The target was molybdopterin molybdenumtransferase from an Actinomycetota bacterium.

Target sequence, possibly a single domain: MIKNLFRIKIQAKAAQDYKHREGRTDFIRVVLEKTDSGYYFKPTGMQGSGILTSMAEADGLAVFPEDTSTIYKEETVDIYLLRQ

Starting nanobody, numbered sequentially along the chain: QVQLVESGGGSVQAGGSLRLSCAASGVISIIKRLGWFRQAPGKQREFVAAIDTDDGSTYYADSVKGRFTITRDNAKNTMYLQMDSLKPEDTAVYYCNARALLPSGTAPEYWGQGTQVTVSS

Co-folded model of the target and the binder:
């Protein structure tokens, strides 16, 4: 059976200000929280560990752009879903 | 290296409109995103709107979407925020923000001094 490899992309807002290393695009493991106005994201508690458990518990990967040192609370970010 | 000057703030009745301007000067070629933030007394500064300088993509906080419009005039190096259907909760100091990318890979931010917007019931 051939499975589709396409990822679904949604938009979500940052739940808080998040610092980011500028100069490169990062894909950050996140969980999503649904609200009346849409989705908010929070980085998982295991950020930067590289442990597969962190990936298995994440809802998606948030795209942190190279030209931003801070993602501000309520700014919209693209999320590639890991669970569908 | 980049200076930002806001103007156009003031007082209006609820339901009214204002247009904010942000004039950018200095090394403006490094700017990748221009934006507006606001801060009400006793609250955290919050994102309002932004525009990318390369392709003109726009972004809005949900609280202002459909009421506020961000635009840019490249010839004047000026960004605008058209604020329609204003509500008392829009009362805040509005700050212009520029996010840049230097050749070194450093991404500095620049902020204006702020302009007051007051919306009466």
């Amino acid at each position: 059976m051939i499975k589709n490899l396409f990822r679904i992309k949604i938009q979500a807002k940052a739940a808080q200000d998040y610092k980011h290393r500028e100069g490169r695009t990062d894909f950050i493991r996140v969980v999503l929280e649904k609200t009346d106005s849409g989705y908010y994201f929070k980085p998982t508690g295991m950020q930067g560990s590289g442990i597969l458990t962190s990936m298995a518990e994440a809802d998606g990967l948030a795209v942190f752009p190279e030209d931003t040192s801070t993602i501000y609370k309520e700014e919209t970010v693209d999320i590639y879903l890991l669970r569908q | 290296q980049v200076q930002l000057v806001e103007s156009g703030g003031g007082s209006v009745q609820a339901g009214g409109s204002l247009r904010l301007s942000c004039a950018a000067s200095g090394v403006i070629s490094i700017i990748k995103r221009l934006g507006w933030f606001r801060q009400a007394p006793g609250k955290q500064r919050e994102f309002v709107a932004a525009i990318d300088t390369d392709d003109g993509s726009t972004y809005y906080a949900d609280s202002v979407k459909g009421r506020f419009t961000i635009t840019r005039d490249n010839a004047k190096n000026t960004m605008y925020l058209q604020m329609d259907s204003l509500k008392p909760e829009d009362t805040a100091v509005y700050y212009c923000n520029a996010r840049a990318l230097l050749p070194s890979g450093t991404a500095p931010e620049y902020w204006g001094q702020g302009t007051q917007v007051t919306v009466s019931s």

All structures and outcomes here were predicted by computer, and none was tested experimentally.

In round 1, the binder mutations Arg99Tyr + Ala107Ser weakened predicted binding. Both sat in the CDR3 loop, where they traded a positive charge for an aromatic ring and added a small hydroxyl group. Neither version could be placed reliably on the target, so no contact explained the loss. The starting nanobody remained the incumbent, the design to beat.

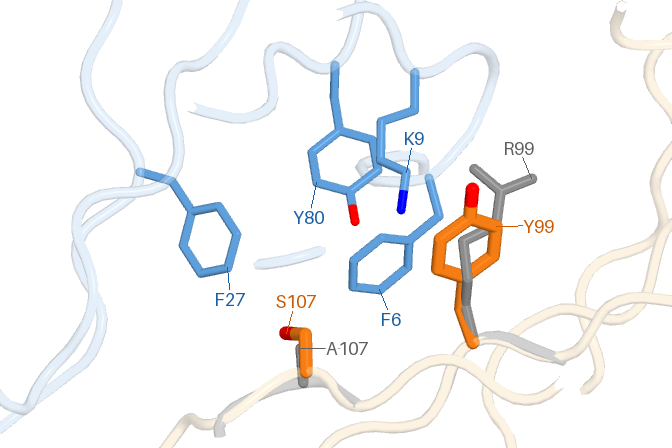
Arg99Tyr + Ala107Ser near target Phe6, Lys9, Phe27 and Tyr80, with the old binder overlaid on the new model, old side chains in gray, new ones in orange and target residues in blue. These views use one predicted model apiece and draw its polar contacts as dashes; a bond that most other predictions lack is treated as absent in the text.

Round 2 tried Arg99Glu, and relative to the incumbent, modelled binding deteriorated. This reversed the charge at a single CDR3 position. The result hinted that arginine was useful there, though the binding geometry was too uncertain to identify a partner.

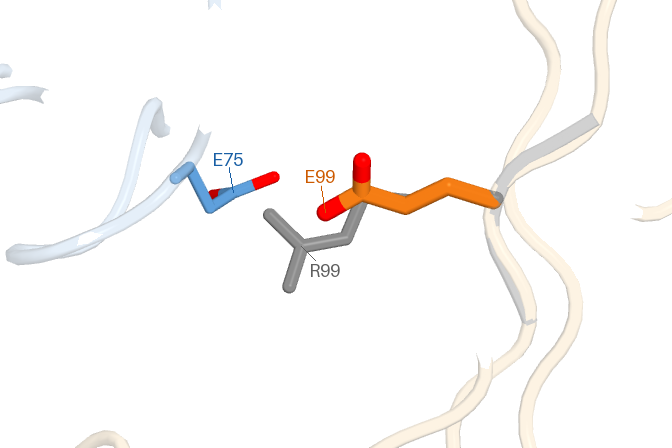
Arg99Glu beside target Glu75, with the old binder overlaid on the new model.

Gly105Leu + Glu109Arg, in round 3, was expected to weaken the complex. CDR3 lost a flexible glycine to a hydrophobic side chain, and an acid became a base. With no dependable structure before or after, the cause stayed open.

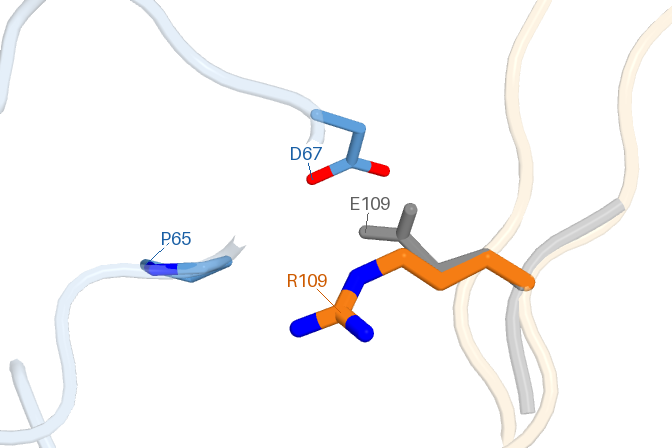
Glu109Arg near target Pro65 and Asp67, with the old binder superimposed on the new model.

Taken alone, round 4's Ala107Pro variant was predicted to bind less tightly than the incumbent. Proline restricts the backbone and removes its amide hydrogen. Either effect might have been unwelcome in CDR3, but neither model was certain enough to show it.

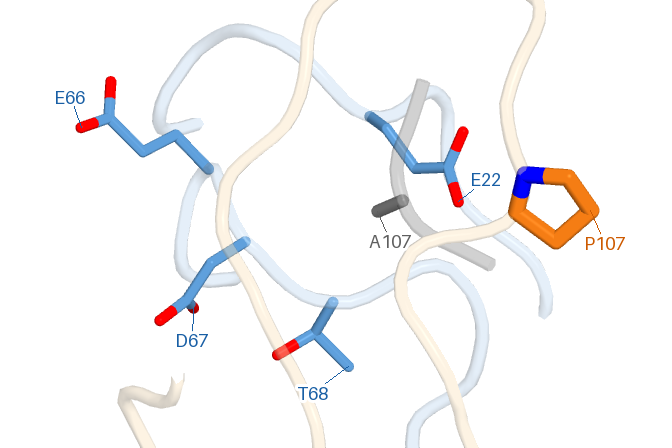
Ala107Pro among target Glu22, Glu66, Asp67 and Thr68.

According to the prediction for round 5, Arg99Ser + Gly105Leu made the binder worse at holding the target. The pair shortened and neutralized one CDR3 side chain while adding greasy bulk further along the loop. The nanobody still had no clear docking site, and the two effects could not be separated.

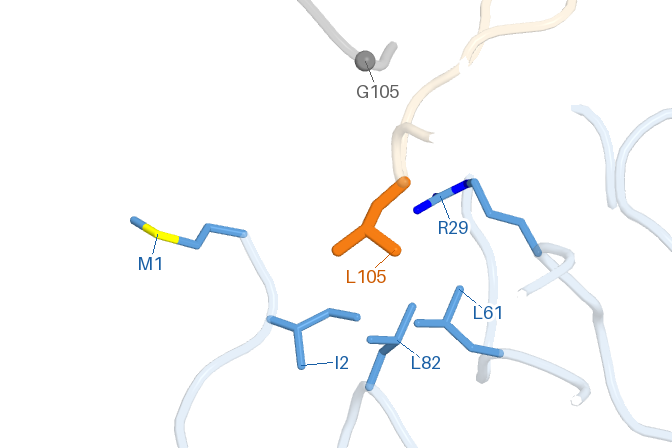
Gly105Leu near target Met1, Ile2, Arg29, Leu61 and Leu82, with the old binder overlaid on the new model.

Round 6 set Gly105Ala + Thr106Asn against the incumbent, and computed binding came out weaker. These were modest changes to neighboring CDR3 residues, an added methyl group and an amide in place of a branched alcohol. There were no trustworthy contacts to account for the result.

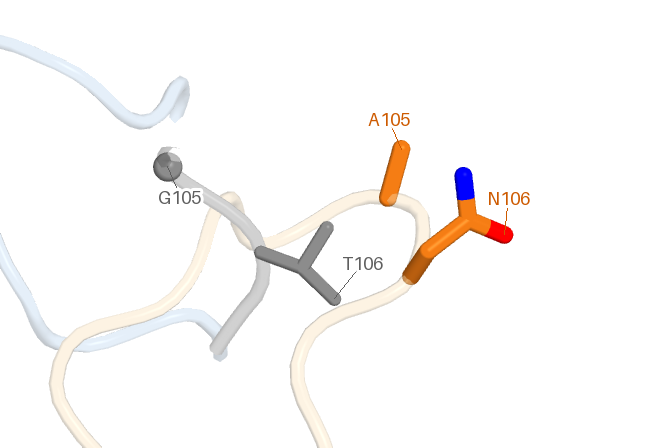
Gly105Ala + Thr106Asn, with the old binder overlaid on the new model and no target residue close enough to draw.

In round 7, Arg33Gln + Ala107Pro reduced predicted binding. The first mutation removed a positive charge from CDR1, and the second stiffened CDR3. Because the proline had already lost by itself and the binder's placement remained unresolved, this said little about glutamine at position 33.

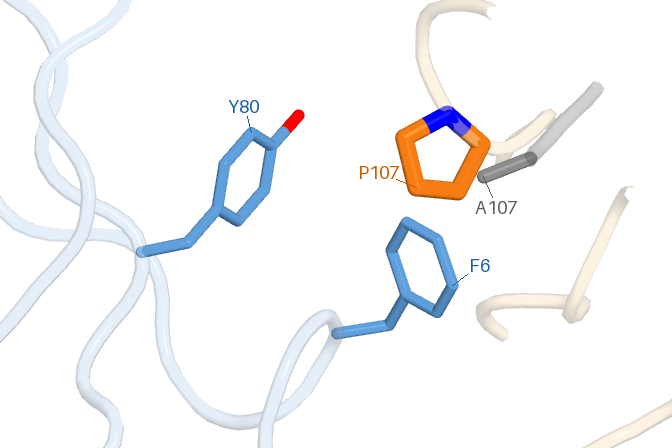
Ala107Pro near target Phe6 and Tyr80, with the old binder superimposed on the new model.

Round 8 brought Glu109Phe, and modelled binding fell relative to the incumbent. A CDR3 carboxylate, able to accept hydrogen bonds, gave way to a nonpolar ring. Losing that polar group may have mattered, although the models did not establish what either side chain touched.

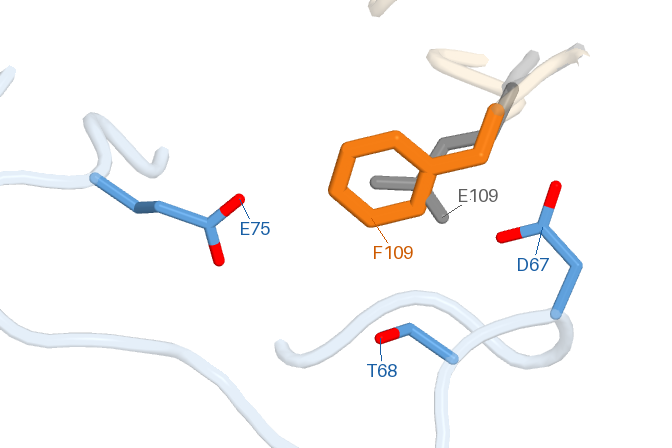
Glu109Phe near target Asp67, Thr68 and Glu75, with the old binder overlaid on the new model.

Arg99Pro + Gly105Phe, in round 9, was expected to loosen the complex. Both mutations narrowed the shapes available to CDR3, while also removing a charge and adding an aromatic ring. No well-defined interface emerged to show which change was costly.

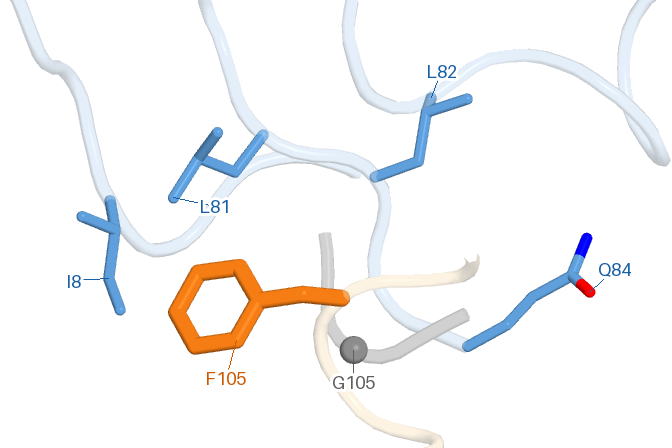
Gly105Phe near target Ile8, Leu81, Leu82 and Gln84, with the old binder superimposed on the new model.

The Arg99Gly + Leu101Ile variant of round 10 was predicted to hold the target less tightly than the incumbent. In CDR3, position 99 lost its side chain altogether, and the branch in side chain 101 moved closer to the backbone. The first was the larger chemical change, but with the docking still ambiguous, neither could be blamed.

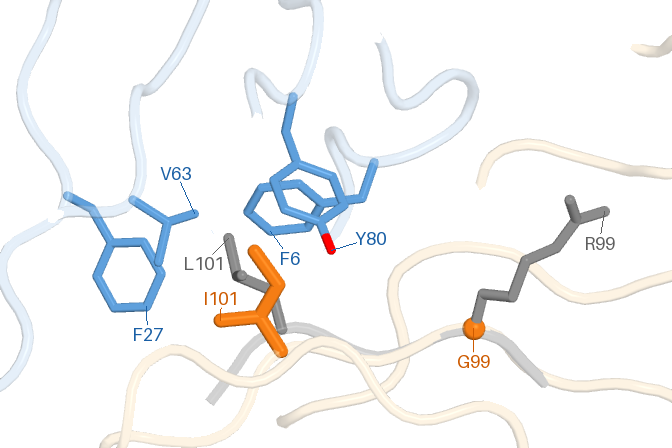
Arg99Gly + Leu101Ile near target Phe6, Phe27, Val63 and Tyr80, with the old binder overlaid on the new model.

By round 11's prediction, Arg33Met + Leu101Pro left the binder worse at gripping the target. Methionine kept a long side chain in CDR1 without the charge, and proline constrained CDR3. The structures were again too uncertain to supply a reason, and the starting sequence remained the incumbent.

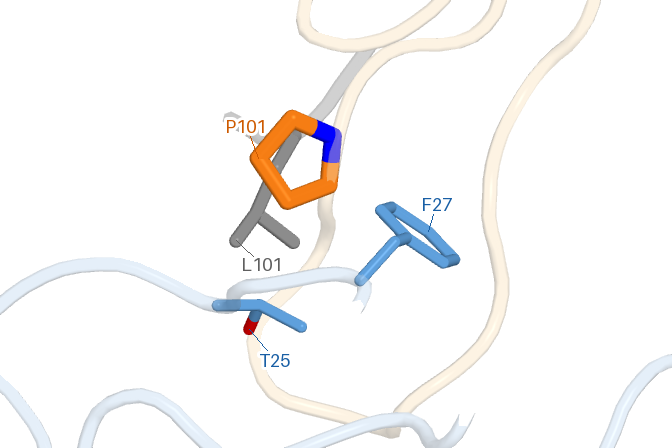
Leu101Pro near target Thr25 and Phe27, with the old binder superimposed on the new model.

Round 12 set Tyr59Asp against the incumbent, and predicted binding was far stronger. With tyrosine at this CDR2 position, the nanobody had found no convincing place on the target. With aspartate it settled into a defined orientation, in which binder Asp59 formed a salt bridge with target Lys13. It also rested against target Thr76, hydrogen bonding to both its backbone and its side chain.

A short carboxylate plausibly suited this patch of target strands because it could pair with the lysine's charge and accept hydrogen bonds close by, a combination unavailable to a bulky, neutral tyrosine. The gain came despite the nearby negative charge of target Glu75. Tyr59Asp was carried forward in the new incumbent.

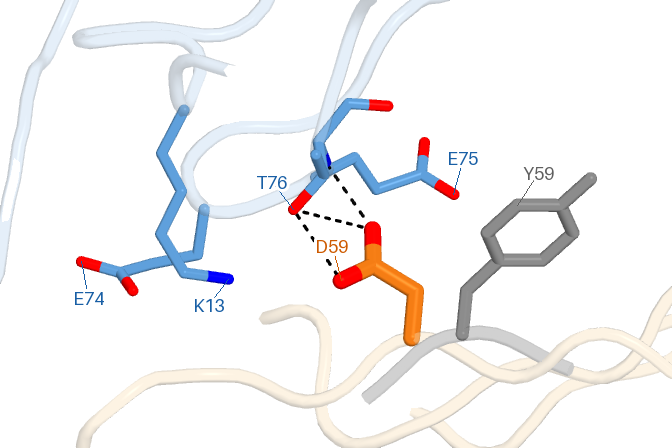
Tyr59Asp with target Lys13, Glu74, Glu75 and Thr76.

In round 13, Arg99Asn sharply weakened predicted binding. In the incumbent, Arg99 of CDR3 lay against target Tyr72 and formed a salt bridge with target Glu75. With asparagine there, the binder could no longer be positioned with confidence. The shorter, neutral side chain probably lacked both the reach and the charge for the job. The earlier losing variants at position 99 had also given up its positive charge, although most carried a second mutation. Arg99 stayed.

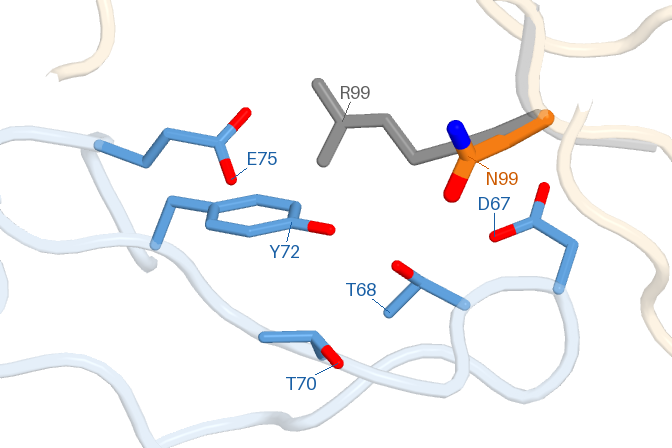
Arg99Asn near target Asp67, Thr68, Thr70, Tyr72 and Glu75, with the variant overlaid on the earlier design's model.

Round 14 tried Ala107Gln + Glu109Gln, and relative to the incumbent, modelled binding deteriorated badly. In CDR3, Ala107 had nestled against target Glu22 and Asp67, with its backbone hydrogen bonded to Glu22. Binder Glu109 had leaned on target Tyr72 and made a hydrogen bond to it. The double mutant had no reliable binding arrangement.

Glutamine may have been too large for the alanine's space, or a poorer partner for the tyrosine than charged glutamate. Since the mutations arrived together, either or both could have been responsible, and neither was kept.

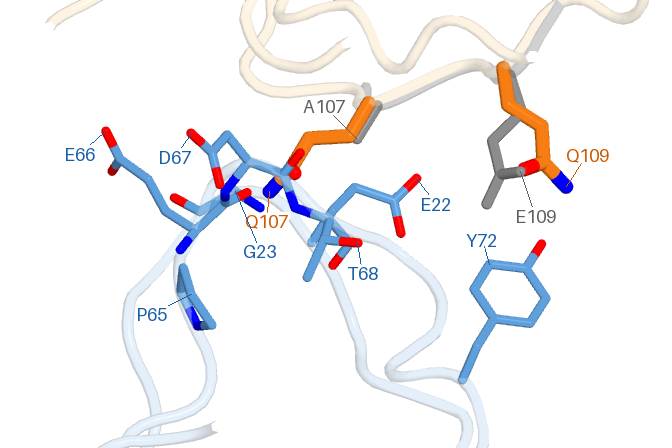
Ala107Gln + Glu109Gln near target Glu22, Gly23, Asp67 and Tyr72, with the variant overlaid on the earlier design's model.

Leu101Tyr + Gly105Arg, in round 15, was expected to strengthen the complex. In CDR3, Leu101 had touched target Asp67, whereas the larger tyrosine lay across both Glu66 and Asp67. Binder Gly105 had only grazed target Glu22 and Gly23, whereas arginine pressed against Gly23 and hydrogen bonded to its backbone. Nearby, the unchanged binder Ala107 gained a backbone hydrogen bond to target Ser69 and lost its contact with Asp67.

Tyrosine offers a broad face with a polar tip, and arginine has the length to deliver a hydrogen bond across a gap, so both plausibly suited these acidic target loops. Earlier losing variants had put only nonpolar residues at these positions, but always with other mutations and without Asp59, which limited the comparison. Neither new residue could claim the gain alone, and both joined Asp59 in the incumbent.

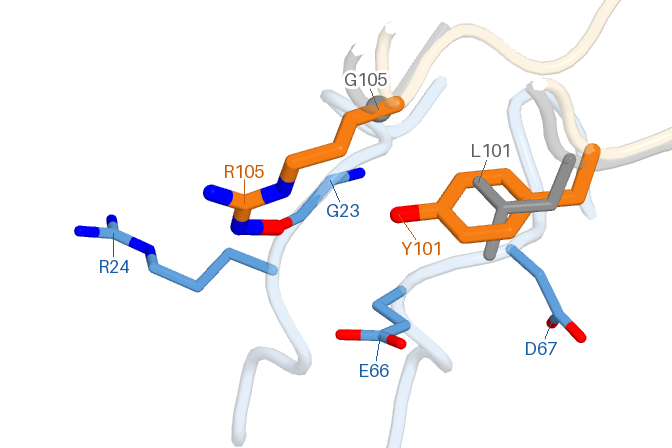
Leu101Tyr + Gly105Arg with target Gly23, Arg24, Glu66 and Asp67.

Taken alone, round 16's Arg33Gly was predicted to make binding much weaker than the incumbent's. Arg33 had reached from CDR1 to form a salt bridge with target Glu75, and without it the nanobody lost its well-defined placement. The missing charge was a likely cause, consistent with the earlier glutamine and methionine variants, though glycine could also have made the loop floppier. The incumbent kept its arginine.

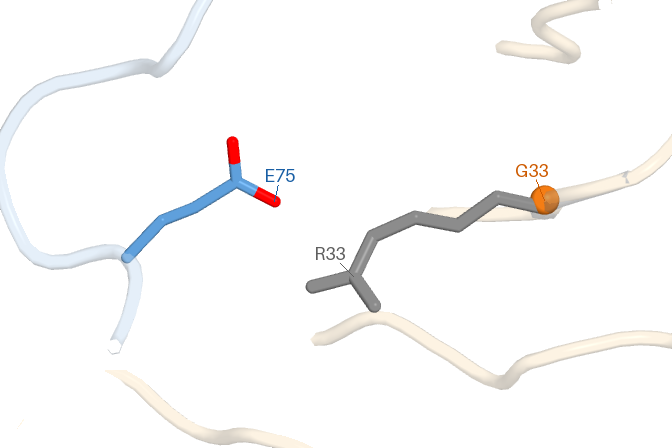
Arg33Gly beside target Glu75, with the variant superimposed on the earlier design's model.

According to the prediction for round 17, Arg99Tyr made the binder far worse at holding the target. This mutation from round 1 now appeared by itself, in a design whose Arg99 contacted target Tyr72 and paired with target Glu75. The variant yielded no credible docking geometry. An aromatic ring might pack against a tyrosine, but it cannot replace a salt bridge, which suggested that bulk alone was insufficient at this CDR3 position. The mutation was dropped.

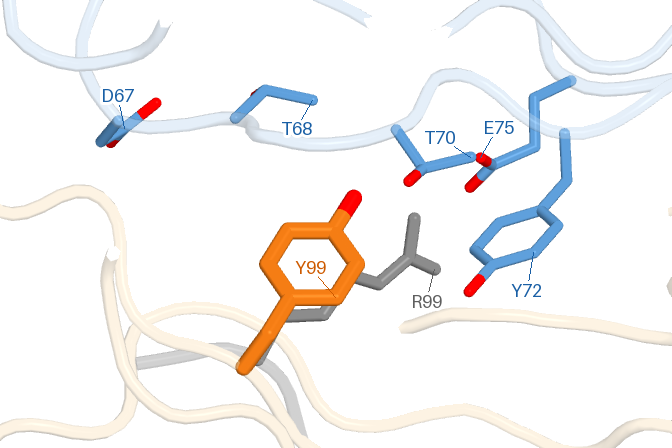
Arg99Tyr near target Asp67, Thr68, Thr70, Tyr72 and Glu75, with the variant superimposed on the earlier design's model.

The best design overall was the one from round 15, carrying Tyr59Asp + Leu101Tyr + Gly105Arg. Its predicted binding was far better than the starting nanobody's, and its interface was modelled with moderate confidence.

Final sequence: QVQLVESGGGSVQAGGSLRLSCAASGVISIIKRLGWFRQAPGKQREFVAAIDTDDGSTDYADSVKGRFTITRDNAKNTMYLQMDSLKPEDTAVYYCNARAYLPSRTAPEYWGQGTQVTVSS

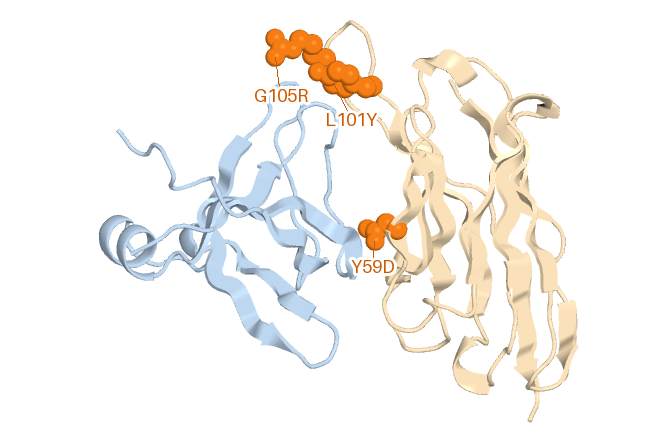
The whole final complex, with the target in pale blue, the binder in pale orange and the side chains from Tyr59Asp + Leu101Tyr + Gly105Arg as orange spheres.

For this target, the predictions favored well-placed charges. A short acidic side chain at binder position 59, meeting target Lys13 and Thr76, was the single change that produced a defined interface. Arginines at binder positions 33 and 99 then converged on target Glu75, and replacing either was very costly. The binder's framework contributed too, although it was never mutated: Phe37 met target Tyr72, Phe47 covered target Glu74 and Glu75, and the stretch from Tyr60 to Asp62 engaged target Lys13, Ser37, Tyr40 and Glu74.

Along CDR3, the predictions favored Tyr101 and Arg105 as a pair, facing target Glu66 and Asp67 and the backbone of target Gly23, respectively. They also favored keeping the binder's small Ala107 beside target Glu22 and Ser69, and its acidic Glu109 against target Tyr72. Variants that put proline or extra hydrophobic bulk into CDR3 all fared worse, though these were tried only before the interface took shape. The changes most clearly disfavored were putting glutamine at binder positions 107 and 109 together, and giving up the long, positively charged side chain at 33 or 99.